# Tuning a minibinder against a putative nitroreductase

The surface this binder covers is a patchwork of loops, a short strand and a stretch of helix, dotted with arginines and lysines. It belongs to a putative NAD(P)H nitroreductase from Gammaproteobacteria, and the binder is a helical miniprotein of 72 residues. Every structure and binding outcome here comes from computation, not experiment.

Target sequence: MDALQLLLNRHSNPRLNEPAPAGEQLETIFKAGLRAPDHAGLTPWEFIVFEGEQRQLLGDILANATAAKGNDAEAIEGARKAPLRAPMVITVVAKVTEHDKVPRLEQELSAGCALLSMQMAAQALGFNGIWRTGWFAFDRGVHSELGLKEQDQIVGFLYLGTPQKDLRKVTEHEIAPFVRYFGQ

Starting binder: MTAIERLLALFEKVKHMPAEEAAAIFQRELEEILADAEAGPEPEDDKSLLRDMLKDFKNNEGDVYQVMGYFN

This is the structural model for those sequences.
Amino acid sequence: MDALQLLLNRHSNPRLNEPAPAGEQLETIFKAGLRAPDHAGLTPWEFIVFEGEQRQLLGDILANATAAKGNDAEAIEGARKAPLRAPMVITVVAKVTEHDKVPRLEQELSAGCALLSMQMAAQALGFNGIWRTGWFAFDRGVHSELGLKEQDQIVGFLYLGTPQKDLRKVTEHEIAPFVRYFGQ
Amino acid sequence: MTAIERLLALFEKVKHMPAEEAAAIFQRELEEILADAEAGPEPEDDKSLLRDMLKDFKNNEGDVYQVMGYFN
């Protein structure tokens, strides 16, 4: 498998069926995440895995948060069912510690890089996923039910599974609007 | 225009709008795209994707920016 082809063709897929990654392939996905750049070696991440029936536990957490906002029953049930859309959901957490040299932003970026690397490893293995966030990632009720500390941050929910069908062509961006050569 | 082409154009239309305005326009126009697709010759996979997207949008409090990720 060509590493540049993986990087240039990285894409999300929301249509995720069984099987989820398992065994040696899942171990490889986690190991890829653990290669993320990490200032001072703080390992500022935690991967909370929901698979099989345990996805319903995450759904209940999201539903509780939705109910606490005063939303209606339709919204609550929608939130309850959201994790069931993929055979595996990994909540990726930045485990933030106060540090004289490593600011919070860098620790959160490290966890985000771990999430991205896991998604790319999954794609390289014939799976795929989608990195979702939304207000749930910032909700204190969700954090509390997951046992997170006050300073921790969910950087995303990585949905993983077997894509039933390849999605559309990868969108190419022109480079020039995003690149500036300083002093020219 | 295919249903997917209309959807991508709709994403471009709303992506820089204020969130409340974007949500209202997106919901209305996605429902129109889906209704037209259901009545026409669009591939079943595309109809299914549009249905999932509308449900996902509603379940995320009208967060259009989350469902744009389907094509990222």

The binder faces the target mainly with helices 3 and 4. They lie against a loop running from the target's Arg10 to Arg15, the helix carrying Gly78 and Arg85, the strand and loop from Ile130 to Trp135, and a loop around Lys165.

Each trial mutates the binder and compares the result with the reference, meaning the best design so far. The starting binder is the first reference.

## 1. What does Y70H do in helix 4?

Prediction: It weakens binding. In the reference, the binder's Tyr70 rests on the target's Pro14 and hydrogen bonds to Arg85. With histidine, the binder has no reliably modelled position on the target. Proline often stacks against aromatic rings, and this smaller, more polar ring may cover it less well.

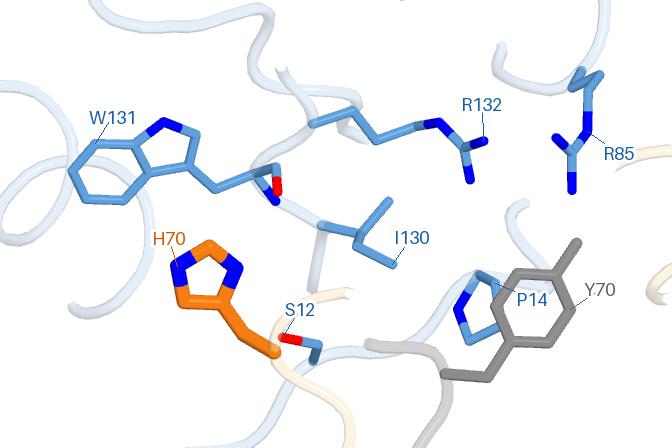
Y70H laid onto the reference pose near the target's Pro14 and Arg85, with the old side chain gray, the new one orange and target residues blue. These views use one predicted model apiece and draw its polar contacts as dashes; some don't hold up in repeat predictions, and the text doesn't count them.

## 2. How does L49Y fare in helix 3?

Prediction: Binding is expected to weaken. The binder's Leu49 only grazes the target's Arg15, and the tyrosine variant cannot be placed with confidence. Losing so light a contact hardly explains the result, though the bulkier ring might crowd the interface.

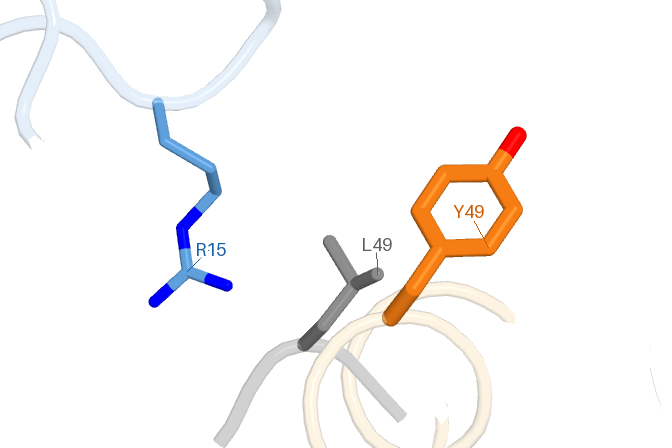
L49Y beside the target's Arg15.

## 3. What happens with I4V + Y70A?

Prediction: The pair weakens binding. The binder's Ile4, in helix 1, just brushes the target's Arg168, while alanine at 70 removes the whole ring that lay on Pro14. No convincing complex emerges. The missing ring is the likelier cause, but the two mutations are not separated.

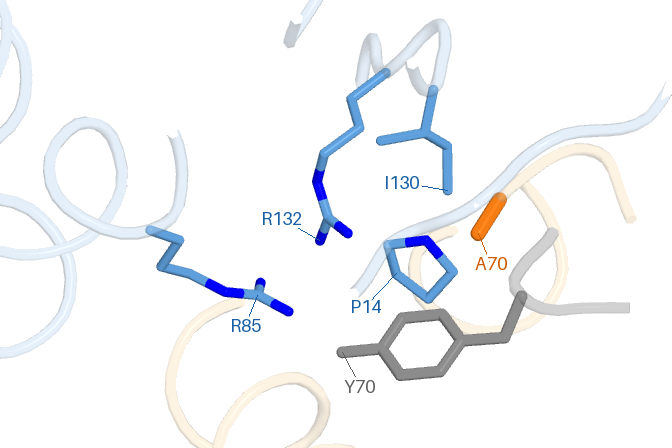
Y70A laid onto the reference pose, with the target's Pro14, Arg85, Ile130 and Arg132.

## 4. What about Y70R?

Prediction: Binding weakens, and the binder's placement is again uncertain. Arginine is long and can hydrogen bond, but it lacks an aromatic face for the target's Pro14. It would also bring positive charge near the target's Arg85 and Arg132, so size alone is probably not enough here.

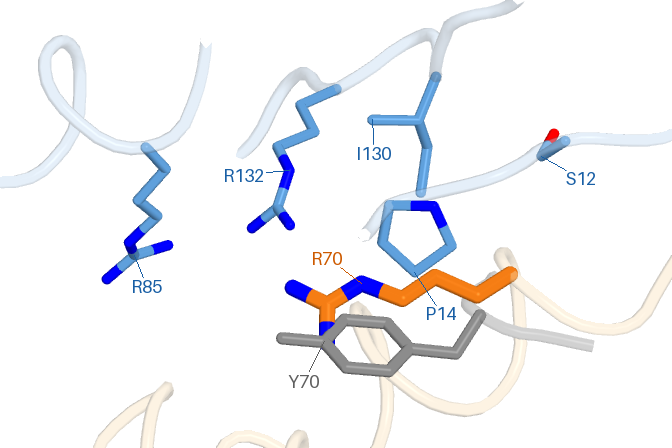
Y70R among the target's Pro14, Arg85 and Arg132.

## 5. Does D45E change anything?

Prediction: Binding stays about the same. The binder's Asp45, in helix 3, leans on the target's Lys165 and forms a salt bridge with it, and glutamate does both too. A flexible lysine can presumably accommodate the extra carbon. The reference keeps aspartate.

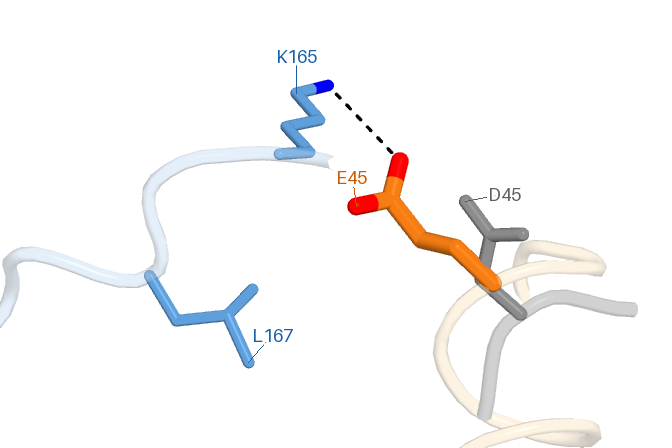
D45E next to the target's Lys165 and Leu167.

## 6. What is the effect of D56A?

Prediction: Weaker binding. From helix 3, the binder's Asp56 sits against the target's Arg85 and forms salt bridges with both Arg85 and Arg132. Alanine can make neither bridge, and the variant has no dependable pose. This suggests that an acid between these arginines helps anchor the binder.

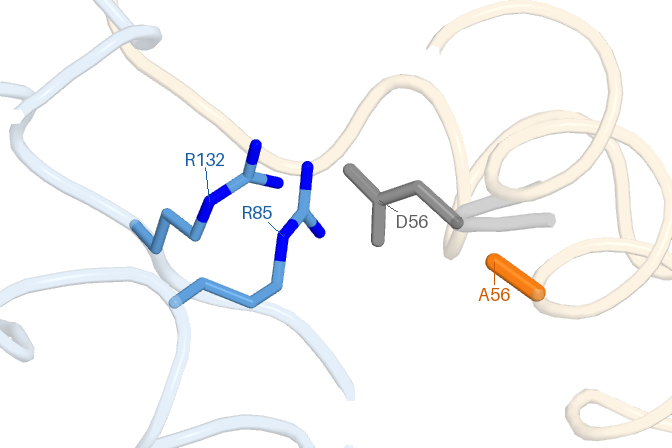
D56A with the target's Arg85 and Arg132.

## 7. How does D46E + D52N turn out?

Prediction: Together they weaken binding. In helix 3 of the reference, Asp46 pairs with the target's Arg168 and Asp52 with Arg15. One mutation lengthens an acid and the other neutralizes one. The resulting complex is too uncertain to read contacts from, and neither mutation can be singled out.

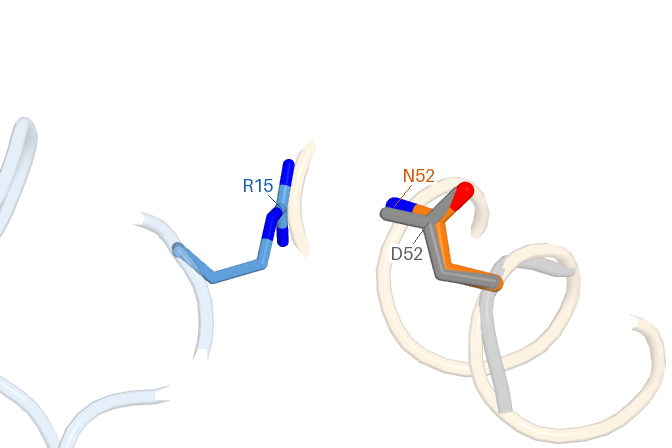
D52N laid onto the reference pose beside the target's Arg15.

## 8. And D52T?

Prediction: Binding is essentially unchanged, so the reference stands. Threonine gives up the salt bridge to the target's Arg15 and hardly reaches that residue. Meanwhile, the binder's Gln66 picks up a hydrogen bond to Arg132, which may compensate. The charge at 52 appears dispensable, so its loss alone is a poor explanation for trial 7.

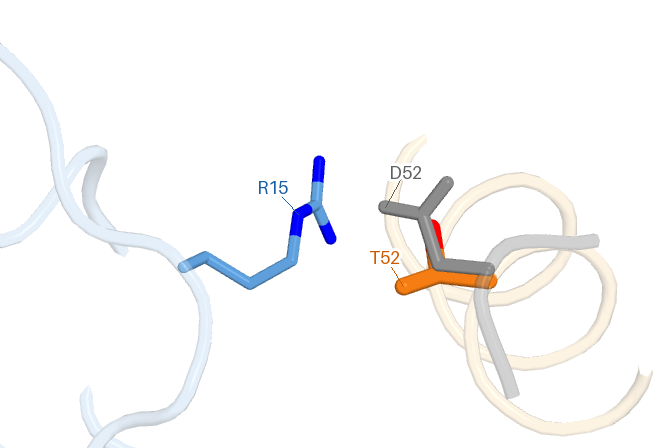
D52T near the target's Arg15.

## 9. What does Q66E + G69K do in helix 4?

Prediction: The pair strengthens binding and becomes the new reference. The binder's Gln66 already rests on the target's Thr133, hydrogen bonding to its side chain and backbone. Glutamate keeps all that, and adds a salt bridge to Arg132 and a hydrogen bond to the Gly134 backbone. A carboxylate suits this combination of positive charge and hydrogen bond donors.

At binder position 69, glycine only skims the target's Ser12 and Ile130, whereas lysine lays its chain on Ile130 and hydrogen bonds to Thr133. Elsewhere, the binder's Glu61 gains a salt bridge to the target's own Lys69, Asp46 loses its bridge to Arg168, and Asp56 stops packing against Arg85. Either mutation, or both, could drive the predicted gain.

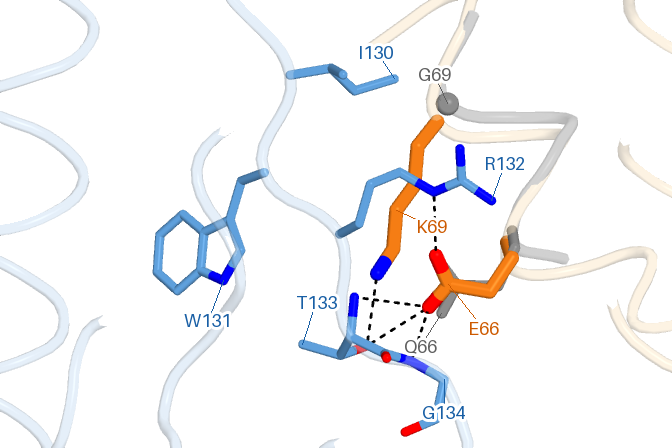
Q66E + G69K along the target's Ile130, Trp131, Arg132, Thr133 and Gly134.

## 10. Where does E66M lead?

Prediction: To weaker binding. Methionine still lies against the target's Arg132 and Thr133, but the salt bridge and hydrogen bonds of the binder's Glu66 vanish. A new hydrogen bond from the binder's Lys69 to the target's Trp131 backbone does not make up the difference. Filling the space seems to matter less than satisfying its polar groups.

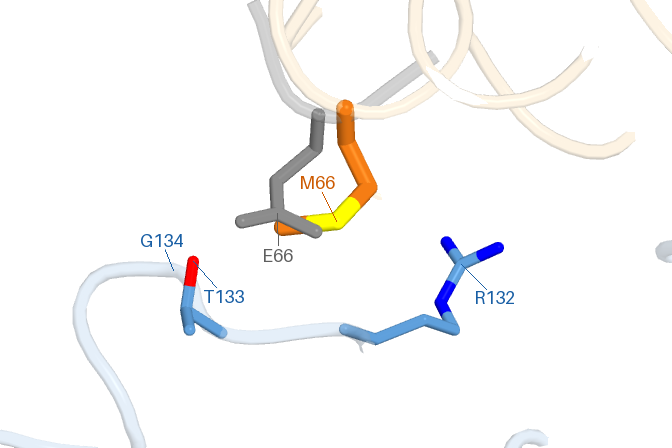
E66M against the target's Arg132, Thr133 and Gly134.

## 11. What does E61G do in the loop before helix 4?

Prediction: Binding strengthens, and the mutation joins the reference. The binder's Glu61 forms a salt bridge with the target's Lys69, hydrogen bonds to Asn71 and rests on Trp135. Glycine makes no lasting contact at all, so the contacts do not explain the result. One possibility is that glycine's backbone freedom eases the turn between the helices.

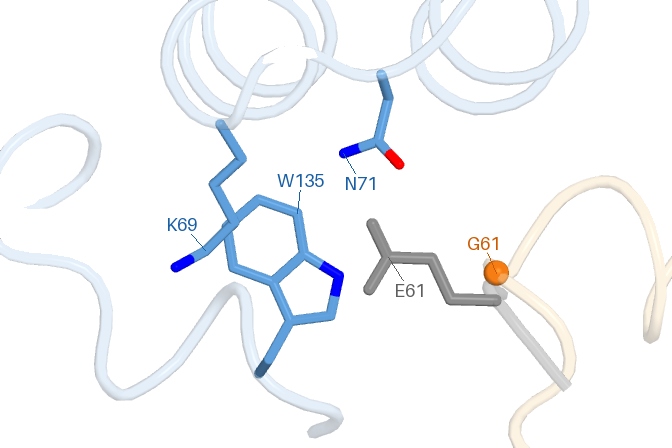
E61G near the target's Lys69, Asn71 and Trp135.

## 12. How does E66L fare?

Prediction: It weakens binding sharply. Leucine packs only against the target's Arg132, abandoning the salt bridge and the contacts with Thr133 and Gly134. The binder's Lys69 trades its hydrogen bond to Thr133 for one to the Trp131 backbone, and Tyr70 settles against Ile130. As with methionine, a nonpolar side chain appears to leave this polar site unsatisfied.

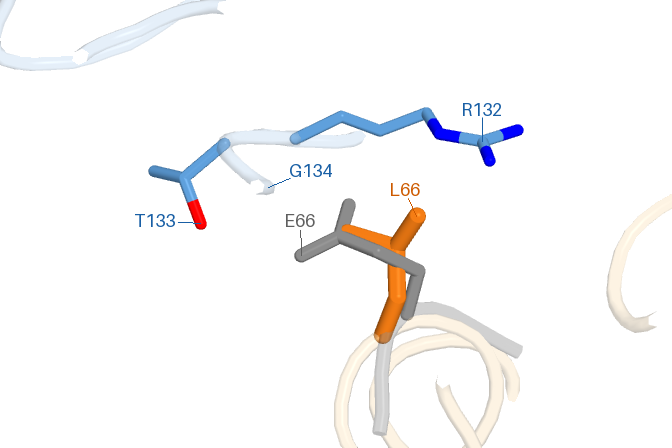
L66, from the mutation E66L, beside the target's Arg132, Thr133 and Gly134.

## 13. What happens with Y70W?

Prediction: Stronger binding, and tryptophan is carried forward. It gives up tyrosine's hydrogen bond to the target's Arg85 but spreads across both Pro14 and Arg15. The binder's Asp52 also gains a salt bridge to Arg85, and the backbone of Glu66 hydrogen bonds to Arg132. Taken with histidine, alanine and arginine, this suggests that a broad aromatic face matters more at 70 than a hydrogen bond does.

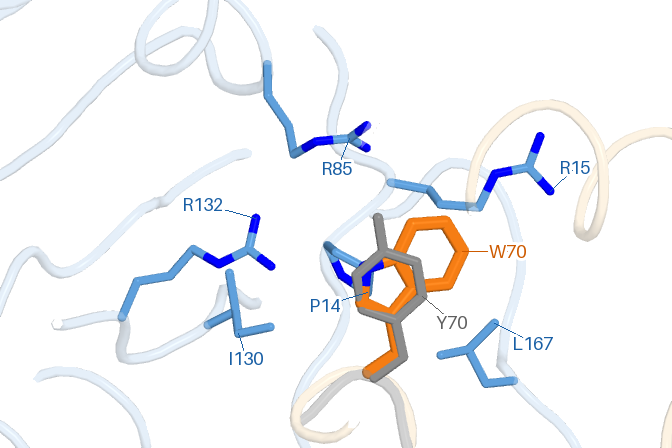
Y70W with the target's Pro14, Arg15, Arg85 and their neighbors.

## 14. What is the effect of D45Y + E66Q?

Prediction: The combination weakens binding. The binder's Tyr45 still touches the target's Lys165 but cannot form a salt bridge. Gln66 keeps its hold on Thr133, yet loses the bonds to Arg132 and the hydrogen bond to Gly134. New hydrogen bonds, from the binder's Ser48 backbone to Arg15 and its Lys69 to the Trp131 backbone, fall short. Both mutations remove an acid facing a positive charge, so either could be responsible.

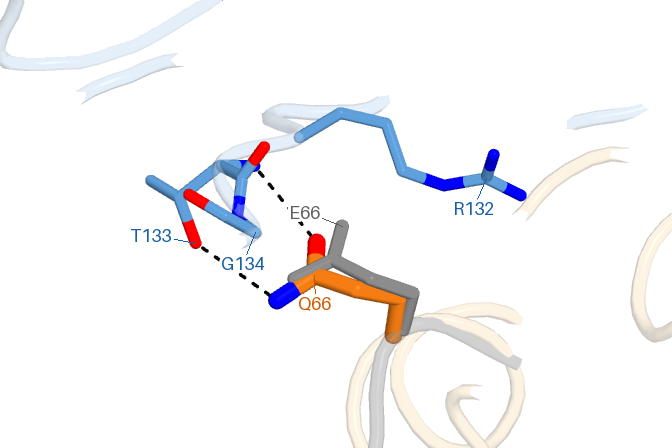
E66Q with the target's Arg132, Thr133 and Gly134.

## 15. How about E5K + K69Q?

Prediction: Binding weakens. Binder position 5, in helix 1, stays clear of the target with either residue. Gln69 still packs against the target's Ile130 but loses the hydrogen bond to Thr133, and the binder's Glu66 lets go of Arg132. The binder's Lys69 may help position Glu66, though an effect from the charge reversal at 5 cannot be excluded.

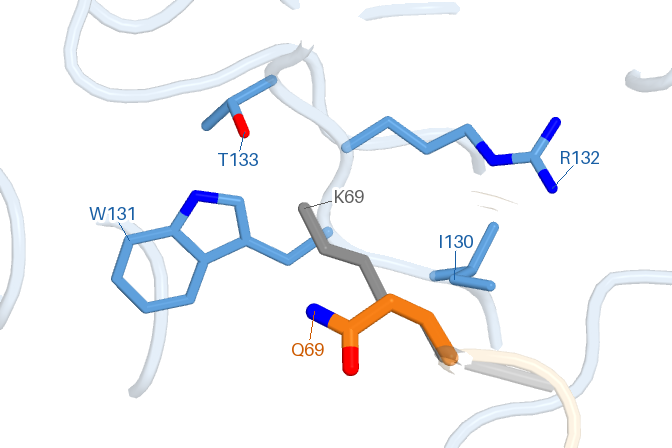
K69Q beside the target's Ile130, Trp131, Arg132 and Thr133.

## 16. What does E42D do in the loop before helix 3?

Prediction: It makes no real difference to binding and is not kept. Neither acid holds a contact with the target. Nearby, the binder's Leu49 comes to rest on the target's Leu167 while Asp45 stops packing against Lys165, small shifts that may offset each other.

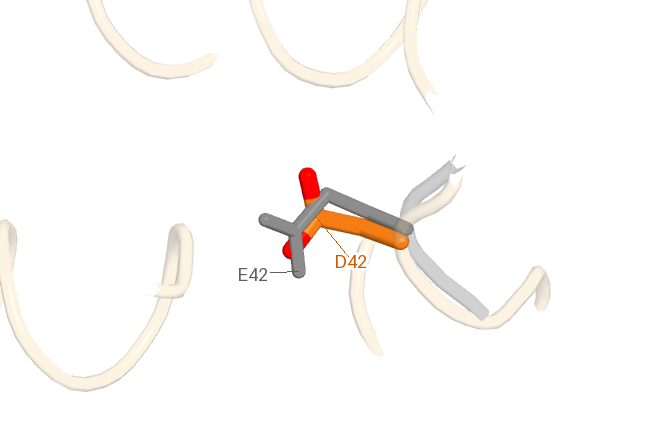
E42D, with no target residue close enough to draw.

## 17. How does D45S + N59K turn out?

Prediction: Binding is much weaker. Serine at binder position 45 loses the target's Lys165 altogether. At the far end of helix 3, Asn59 sits snugly against the target's Gly78, whereas lysine only brushes Gly78, Ala79 and Arg85.

The binder's Asp52 also loses its bridge to Arg85, Asp56 stops packing there, and the Glu66 backbone releases Arg132. Removing an acid and adding a base plausibly works against this positive surface, but the share of each mutation is unknown.

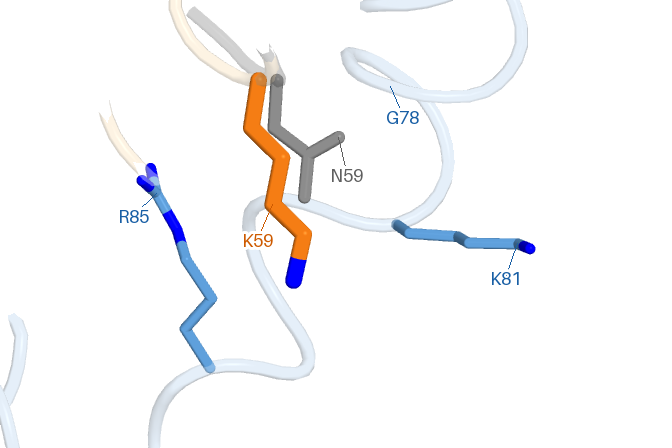
N59K near the target's Gly78, Lys81 and Arg85.

## The resulting design

The best design is the reference set in trial 13, carrying E61G + Q66E + G69K + Y70W. It is predicted to bind far more strongly than the starting binder, with a confidently modelled interface.

Final binder: MTAIERLLALFEKVKHMPAEEAAAIFQRELEEILADAEAGPEPEDDKSLLRDMLKDFKNNGGDVYEVMKWFN

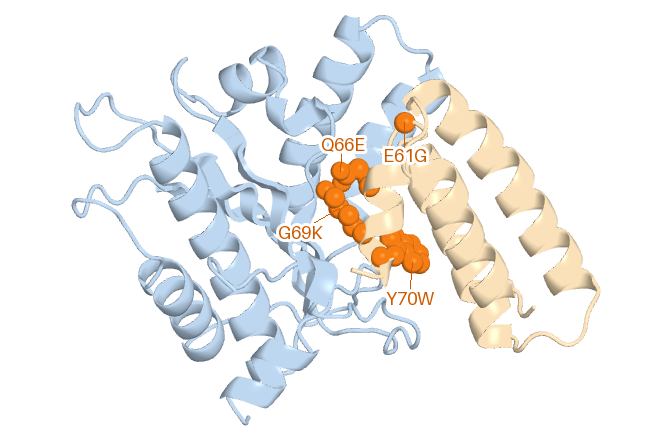
The final complex, with the target pale blue, the binder pale orange and the side chains that differ from the start as orange spheres.

## What this target wants

The predictions favor acids aimed at the target's positive residues. The best supported are the binder's Asp56, between Arg85 and Arg132, and Glu66, which joins Arg132 to Thr133 and Gly134. Either aspartate or glutamate serves at 45, opposite Lys165. Asp52 bridges Arg15 and Arg85 in the final design, although threonine is tolerated there in the starting one.

They also favor a large aromatic at binder position 70, with tryptophan over Pro14 and Arg15 the best tried, and glycine over glutamate at 61. Lysine at 69, reaching Ile130 and Thr133, looks useful but is never tested alone. The binder's Ser48, Asn59 and Asn72 complete the interface, meeting the target at Arg15, at Gly78, and at Arg10 and Ser12, respectively.

The models argue against nonpolar residues at 66, smaller or positively charged residues at 70, alanine at 56 and tyrosine at 49. Removing the acid at 45 or placing lysine at 59 also looks risky, though that evidence comes only from paired mutations.